# Tuning a nanobody against a Nudix hydrolase domain

The starting design is a 115-residue nanobody that sits with all three CDR loops against its target, a Nudix hydrolase domain-containing protein from Bacillota. Every structure and outcome here is computed, and none has been confirmed by experiment.

Target sequence: MRIRKCSRAVIVNEFNKILLQKFEFKDVVGNKVLWVTPGGGVKENETPVEALKRELNEELGIVIDIHDKPIFEMDVLIEGKKGPFISREIYYQIAIQSDTILSIENMTKNEKDTFIELKWWSKEELQKIENFAPREILNYF

Starting nanobody: QLQLVESGGGLVQAGGSMRLSCAASRNIDINTMGWHRQAPGKQRELVAKIFGTIITYADSVKGRFTISRDNTKNTVYLQMNSLKVEDTAVYYCAAYPKGDSSPYWGQGTQVTVSS

The predicted pose of the binder on its target:
């Protein structure tokens, strides 16, 4: 079974809120709308840190250094159109201020087509909904 | 429940210095600590805050005030130099314990700067 590496950020601000992105995802059954952490696939010849820096610039328009070790990793089984694969998700915790200017202008075409909105979530707010991933982010507020 | 205890306020002449302290009653993880102030008839405003290694100052106090924090004691300090009459206010300590998006506030300490 093939493995795809992804690098993602748990982004926390000074008010203990986590930044999530709302996307509409298409799967074999239909469309699914989720709040997800920023990040994406690790390309050939990238480290997970290099990929995350690139993805944060693309998705949020920010330039940051990442110095810490991953806060957690998890494998997710994905039922892809070409058969099942494992997405190996590597998570880093990142602190930015709530007033940081964010931009979606550098998003890829696919991301722009599926992107809906950004939101800073409190733990209390996030506990009231089910359509977010991963559940593990509740431990990092 | 978390309690914040401010100390160090009082009366000072313009041009003088004063140091405020604020200690949290419990040894818990607190991500952000800071100081706000409220002058009579005005809204409460941020003075300074510490979030990890990131420090923020209001423009009106930059270069005159210094915030610092002792994480081992959950204590935040505000060193106020070159005080002006306009700095007269009740100063409130604020803290955001991990997991909470609403702050805890101290009862406030009066700082009065006389000309």
């Amino acid at each position: 079974m093939r493995i795809r590496k992804c690098s993602r950020a748990v982004i926390v601000n000074e008010f203990n809120k986590i930044l999530l992105q709302k996307f509409e995802f298409k799967d074999v059954v239909g469309n699914k709308v989720l709040w997800v952490t920023p990040g994406g696939g690790v390309k050939e010849n990238e480290t997970p840190v290099e990929a995350l820096k690139r993805e944060l610039n693309e998705e949020l328009g920010i330039v940051i250094d990442i110095h810490d070790k991953p806060i957690f990793e998890m494998d997710v089984l994905i039922e892809g159109k070409k058969g099942p694969f494992i997405s190996r998700e590597i998570y880093y915790q990142i602190a930015i201020q709530s007033d940081t200017i964010l931009s979606i202008e550098n998003m890829t075409k696919n991301e722009k087509d599926t992107f809906i909105e950004l939101k800073w979530w409190s733990k209390e707010e996030l506990q009231k909904i089910e359509n977010f991933a991963p559940r593990e982010i509740l431990n990092y507020f | 429940q978390l309690q914040l205890v401010e100390s160090g306020g009082g009366l000072v002449q313009a041009g003088g210095s004063m140091r405020l302290s604020c200690a949290a009653s419990r040894n818990i993880d607190i991500n952000t600590m800071g100081w706000h102030r409220q002058a009579p008839g005005k809204q409460r405003e941020l003075v300074a805050k510490i979030f990890g290694t990131i420090i923020t100052y209001a423009d009106s106090v930059k270069g005159r005030f210094t915030i610092s924090r002792d994480n081992t004691k959950n204590t935040v300090y505000l060193q106020m130099n070159s005080l002006k009459v306009e700095d007269t206010a009740v100063y409130y300590c604020a803290a955001y314990p991990k997991g909470d998006s609403s702050p805890y506030w101290g009862q406030g300490t009066q700082v009065t700067v006389s000309s």

Numbering runs sequentially along each chain, without an antibody scheme. The site centres on target residues 13 to 17, where E14 and F15 form a short loop between strands. In CDR1, N31 hydrogen bonds to the target's N16, and T32 to the backbone of its E14. CDR2 spans target N13, E14, A95 and Q97, with binder T56 hydrogen bonding to the last. CDR3 covers target F15, N16 and K17 and reaches F141.

Each step mutates the running best and is compared with it.

## Step 1: K49H

Problem: Binder K49, in CDR2, lies against target E14 and forms a salt bridge with it. What does histidine do here?

Solution: The variant is predicted to bind more tightly and becomes the running best. H49 still touches E14, without the salt bridge, and binder I54 gains contact with target A95. The shorter side chain may let CDR2 settle closer.

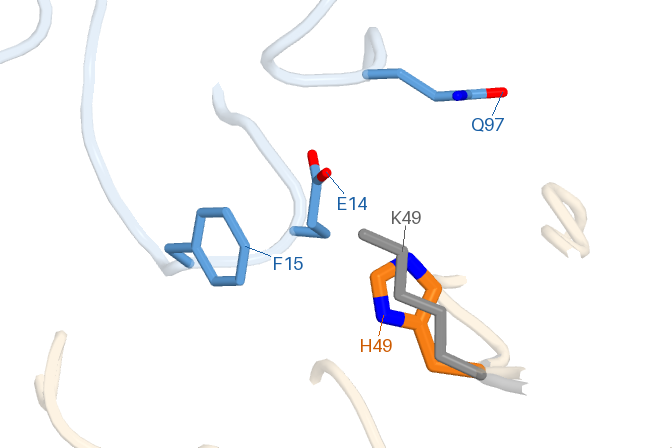
K49H with target E14, F15 and Q97, showing the old side chain in gray, the new one in orange and target residues in blue. Here and below, any dashes link polar atoms that lie close in one sampled model; only those that persist from model to model count as bonds in the text.

## Step 2: Y96T/K98S

Problem: In CDR3, Y96 rests on target F15, while K98 grazes target N16 and F141. How do two small polar residues compare?

Solution: The modelled interaction gets much weaker, so neither mutation stays. No reliable pose emerges. Threonine may be too small to cover F15, but its effect cannot be separated from the serine's.

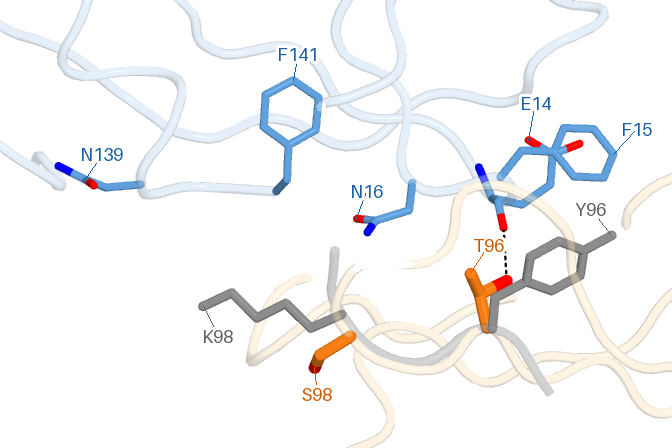
Y96T/K98S with target E14, F15, N16, N139 and F141.

## Step 3: G52L/Y96I

Problem: G52, in CDR2, has no consistent partner on the target, and binder Y96 leans on target F15. What happens when both become aliphatic?

Solution: The modelled interaction gets stronger, and both mutations carry forward. L52 brushes target Q93 and A95, binder I96 keeps the F15 contact, and binder H49 gains a hydrogen bond to target Q97. Isoleucine plausibly suits the nonpolar phenyl ring, although either mutation could be responsible.

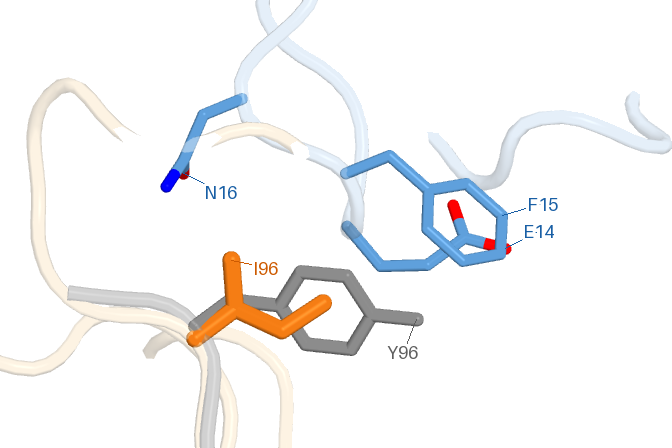
Y96I with target E14, F15 and N16.

## Step 4: H49K/I96Y

Problem: Binder H49 touches target E14 and hydrogen bonds to Q97, while binder I96 meets target F15. What if both revert, leaving only G52L?

Solution: This design is predicted to bind more weakly, so H49 and I96 remain. K49 recovers its salt bridge, and Y96 touches F15 and makes a backbone hydrogen bond to target N16. However, position 49 loses its bond to Q97, binder I54 leaves target A95, and binder N31 fits less closely against N16. H49 and I96 seem to help as a pair, with their shares unresolved.

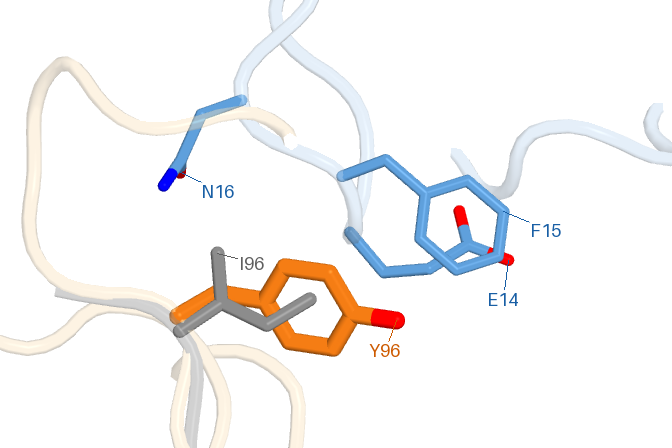
I96Y with target E14, F15 and N16.

## Step 5: I96P

Problem: Binder I96 sits against target F15. How does proline, another nonpolar residue, fare?

Solution: It is predicted to bind far more weakly, and isoleucine stays. The variant cannot be placed on the target with confidence. Proline restricts the backbone and removes its amide hydrogen, which may distort this part of CDR3.

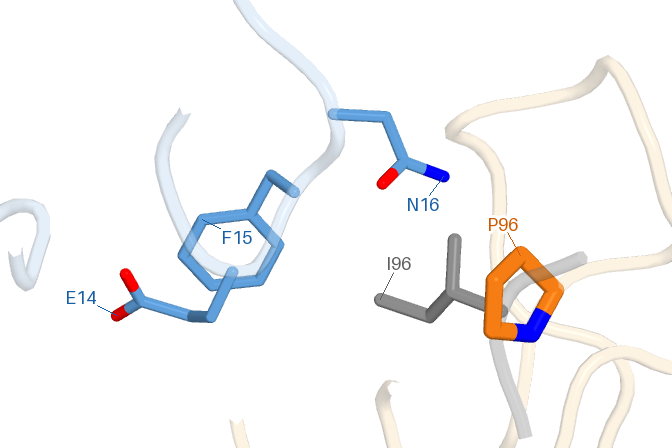
I96P laid onto the earlier design's pose, with target E14, F15 and N16.

## Step 6: G99P

Problem: Further along CDR3, G99 shares a backbone-to-backbone hydrogen bond with target F141. What does proline do at this position?

Solution: The modelled interaction strengthens, making this the running best. In place of that bond, P99 nestles against F141 and the target's helix residue K123. Binder I96 gains a backbone hydrogen bond to target N16, while binder N31 loses its close fit there. The ring probably adds nonpolar contact and may steady the loop.

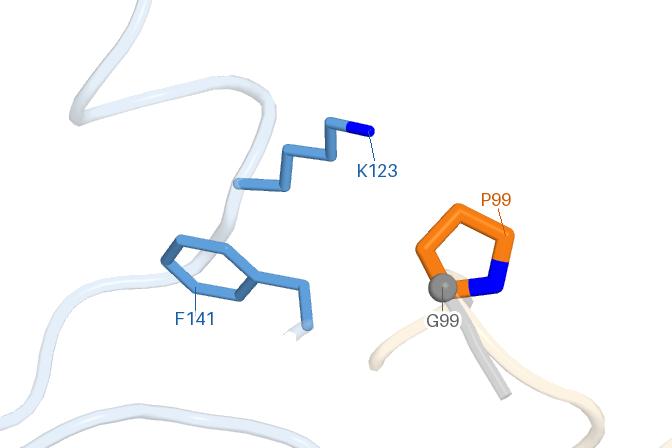
G99P with target K123 and F141.

## Step 7: P99D

Problem: Binder P99 touches target F141 and the positively charged K123. What follows from putting a negative charge there?

Solution: The aspartate variant is predicted to bind more weakly, so proline is retained. D99 touches K123 and forms a salt bridge with it, but leaves F141. Binder N31 regains its fit against target N16, and binder K98 bonds to the backbone of target N139. Meanwhile, binder T32 loses its close fit with target E14, and binder I96 its bond to N16. Ring shape seems to matter more here than charge pairing.

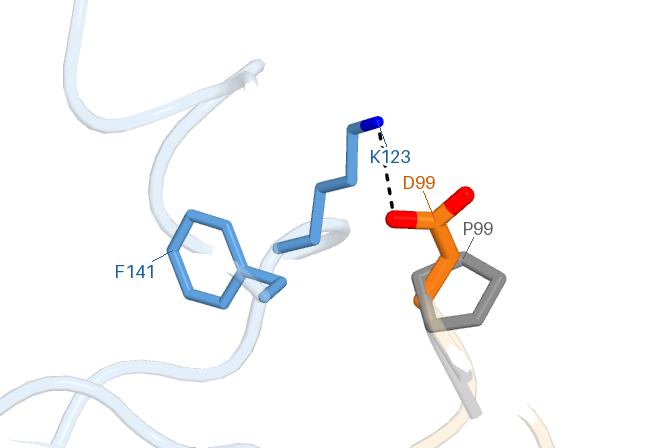
P99D with target K123 and F141.

## Step 8: F51L

Problem: F51, in CDR2, lies across target V12, N13, E14 and A95. How does the smaller, still hydrophobic leucine compare?

Solution: The modelled interaction becomes far weaker, and F51 stays. The pose shifts, L51 reaches all of those residues except V12, and binder I54 comes away from target A95 and Q97. The broad aromatic ring likely helps seat the rest of CDR2.

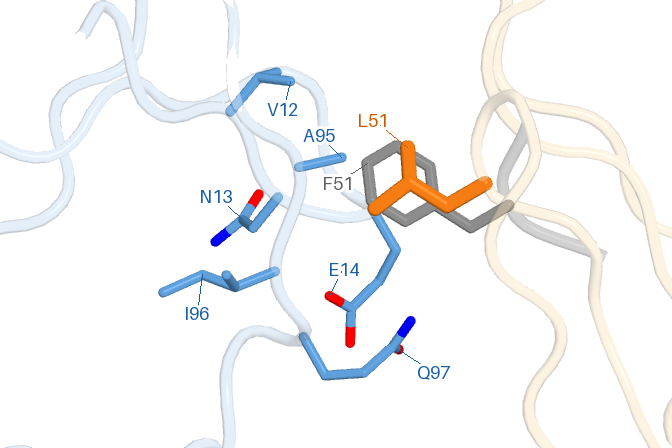
F51L with target V12, N13, E14, A95, I96 and Q97.

## Step 9: S101I

Problem: S101, in CDR3, hydrogen bonds to the backbone of target F15 and touches target K17. What does a branched hydrophobic residue do instead?

Solution: The result is predicted to bind much more weakly and is set aside. The nanobody shifts, and I101 finds no lasting contact. Isoleucine lacks a hydroxyl for that bond, and its bulk may crowd the target loop.

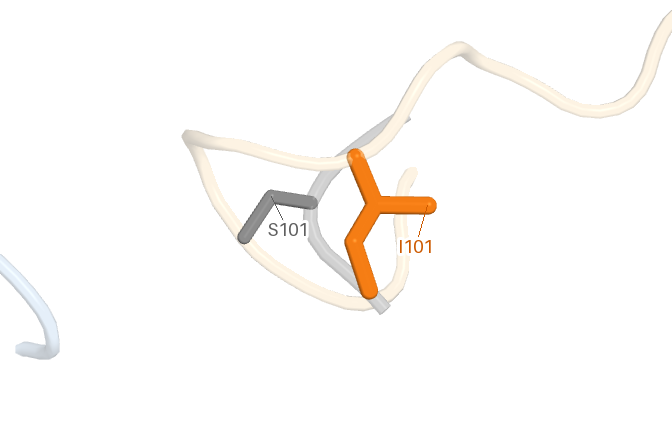
S101I, with the old binder laid onto the new pose and no target residue close enough to draw.

## Step 10: I54S/I96Y

Problem: Binder I54 rests against target A95 and Q97. Binder I96 touches target F15 and bonds through its backbone to N16. What do serine and tyrosine change?

Solution: Together they make the modelled interaction much weaker, leaving the running best unchanged. There is no dependable pose to inspect. Earlier designs dock with Y96, so losing the nonpolar side chain at 54 is a reasonable suspect, though it is never tested alone.

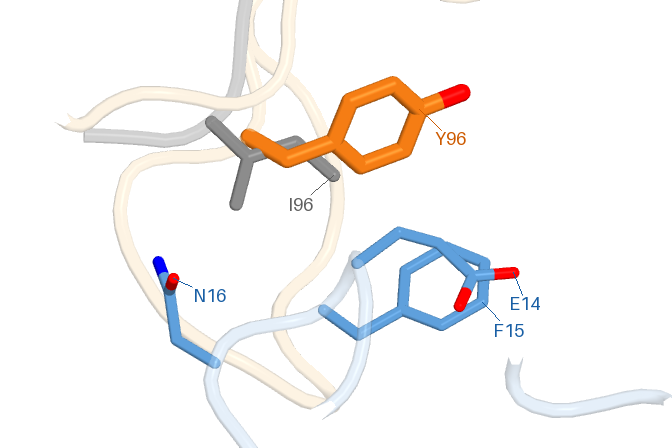
I96Y laid onto the earlier design's pose, with target E14, F15 and N16.

## Step 11: N31Y

Problem: N31, in CDR1, hydrogen bonds to target N16. How does tyrosine, with its ring and hydroxyl, perform?

Solution: The nanobody is predicted to bind more weakly, so N31 is kept. The variant docks differently, with no consistent target contact for Y31. Tyrosine may be too long to reproduce asparagine's short polar link.

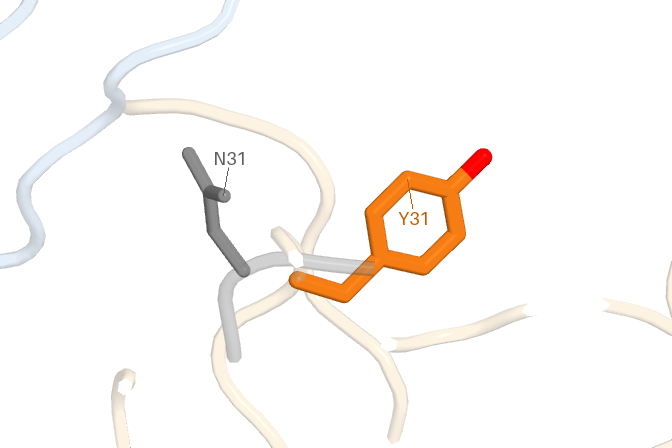
N31Y, with the old binder laid onto the new pose and no target residue near enough to show.

## Step 12: I54V/S101Y

Problem: Binder I54 contacts target A95 and Q97, while binder S101 engages the target's F15 backbone and K17. What if the first shrinks and the second grows?

Solution: The modelled interaction weakens sharply, and both mutations are dropped. The placement on the target is uncertain. Bulk at 101 would fit the result for S101I, but the valine could contribute too.

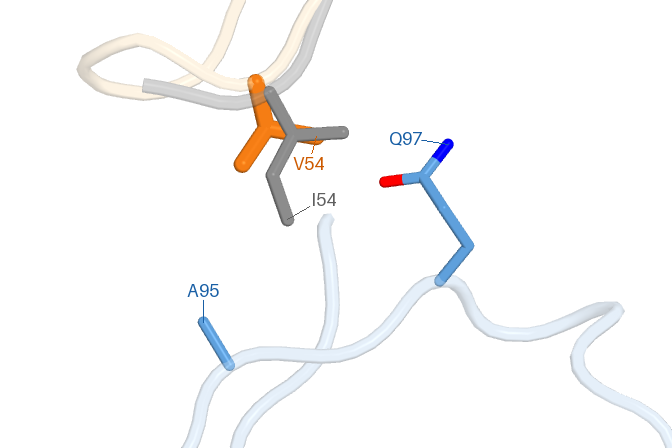
I54V laid onto the earlier design's pose, with target A95 and Q97.

## Step 13: K98L

Problem: Binder K98 lies along the aromatic target residue F141. What happens with an uncharged leucine?

Solution: This variant is predicted to bind far more weakly, so lysine remains. No trustworthy pose results, and the F141 contact alone does not explain the loss. Lysine's reach or charge may matter, since the serine in step 2 also lacks both.

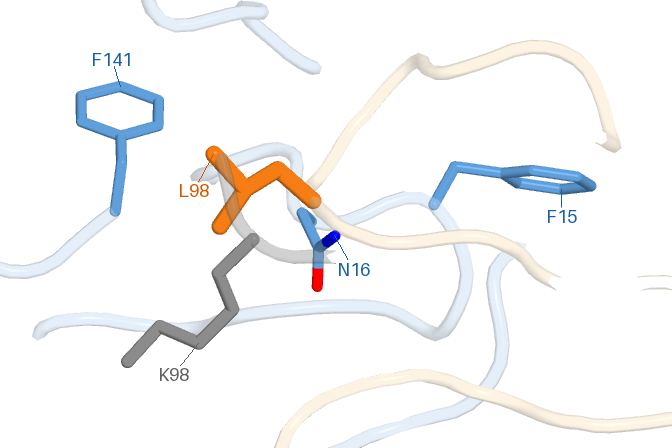
K98L laid onto the earlier design's pose, with target F15, N16 and F141.

## Step 14: H49A

Problem: Binder H49 touches target E14 and hydrogen bonds to target Q97. What comes of trimming it to a methyl group?

Solution: The modelled interaction gets far weaker, and histidine stays. The variant finds no convincing docking arrangement. Alanine is probably too short to reach either partner, which suggests that histidine's advantage over lysine involves more than being shorter.

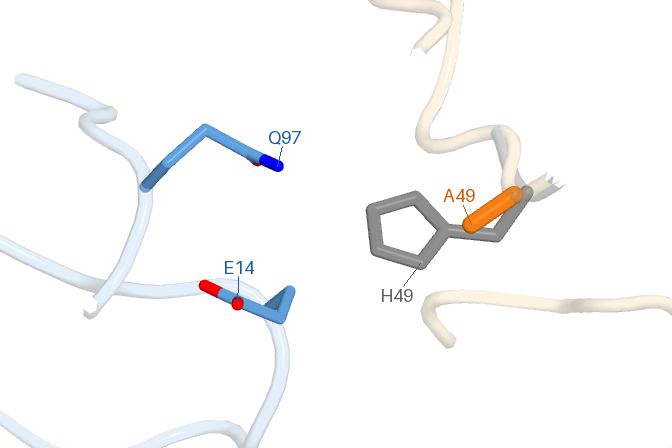
H49A laid onto the earlier design's pose, with target E14 and Q97.

## Step 15: T32K/I96E

Problem: Binder T32 fits against target E14 and bonds to its backbone, while binder I96 engages target F15 and N16. How do two charged replacements fare?

Solution: The double mutant is predicted to bind much more weakly and is not kept. Its pose is unresolved. Lysine may miss threonine's short hydrogen bond, and glutamate would put a charge beside a phenyl ring, so either could be at fault.

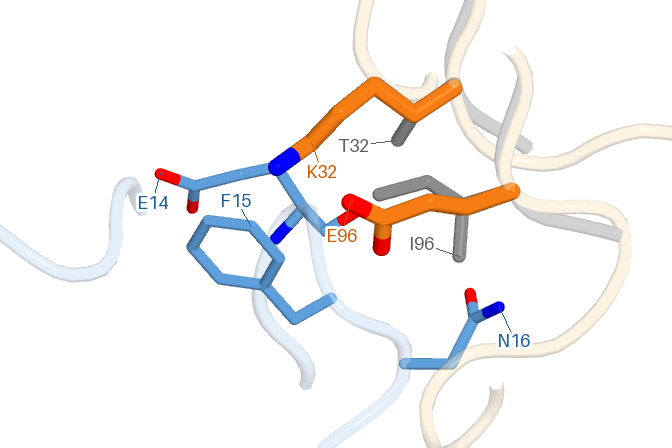
T32K/I96E laid onto the earlier design's pose, with target E14, F15 and N16.

## The final design

The overall best is the design from step 6, carrying K49H/G52L/Y96I/G99P. It is predicted to bind far more tightly than the start, with moderate confidence in the modelled interface.

Final nanobody: QLQLVESGGGLVQAGGSMRLSCAASRNIDINTMGWHRQAPGKQRELVAHIFLTIITYADSVKGRFTISRDNTKNTVYLQMNSLKVEDTAVYYCAAIPKPDSSPYWGQGTQVTVSS

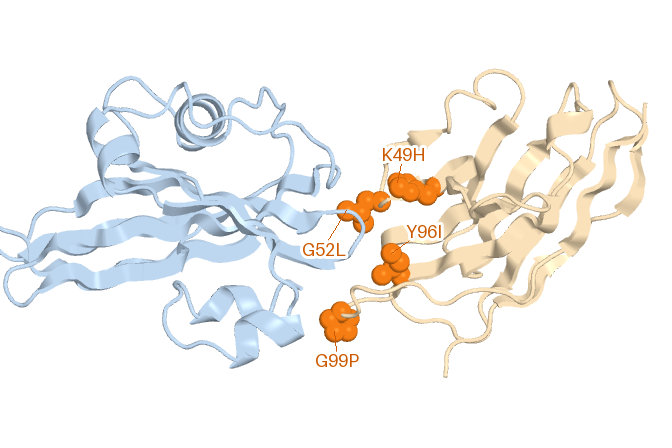
The whole final complex, with the target in pale blue, the binder in pale orange and side chains that differ from the start as orange spheres.

## What this target wants from a binder

Around the target's E14 to K17 segment, the predictions favor small hydrogen bonding side chains: N31, T32 and S101 on the binder. The CDR3 backbone adds bonds to target N16 from positions 96, 97 and 100.

In CDR2, they favor histidine at 49 to link target E14 and Q97, and an aromatic ring at 51. Nonpolar I54 and polar T56 complete the contact with Q97. In CDR3, they favor lysine at 98 beside target F141, and proline at 99 against target K123 and F141. Isoleucine at 96 covers target F15, though its benefit and that of binder L52 are never isolated.

The predictions argue against bulk at binder positions 31 and 101, alanine at 49, leucine at 51 or 98, and proline at 96. They also caution against choosing a residue just for a salt bridge: at both 49 and 99, a compact ring is predicted to bind more tightly than the charged alternative.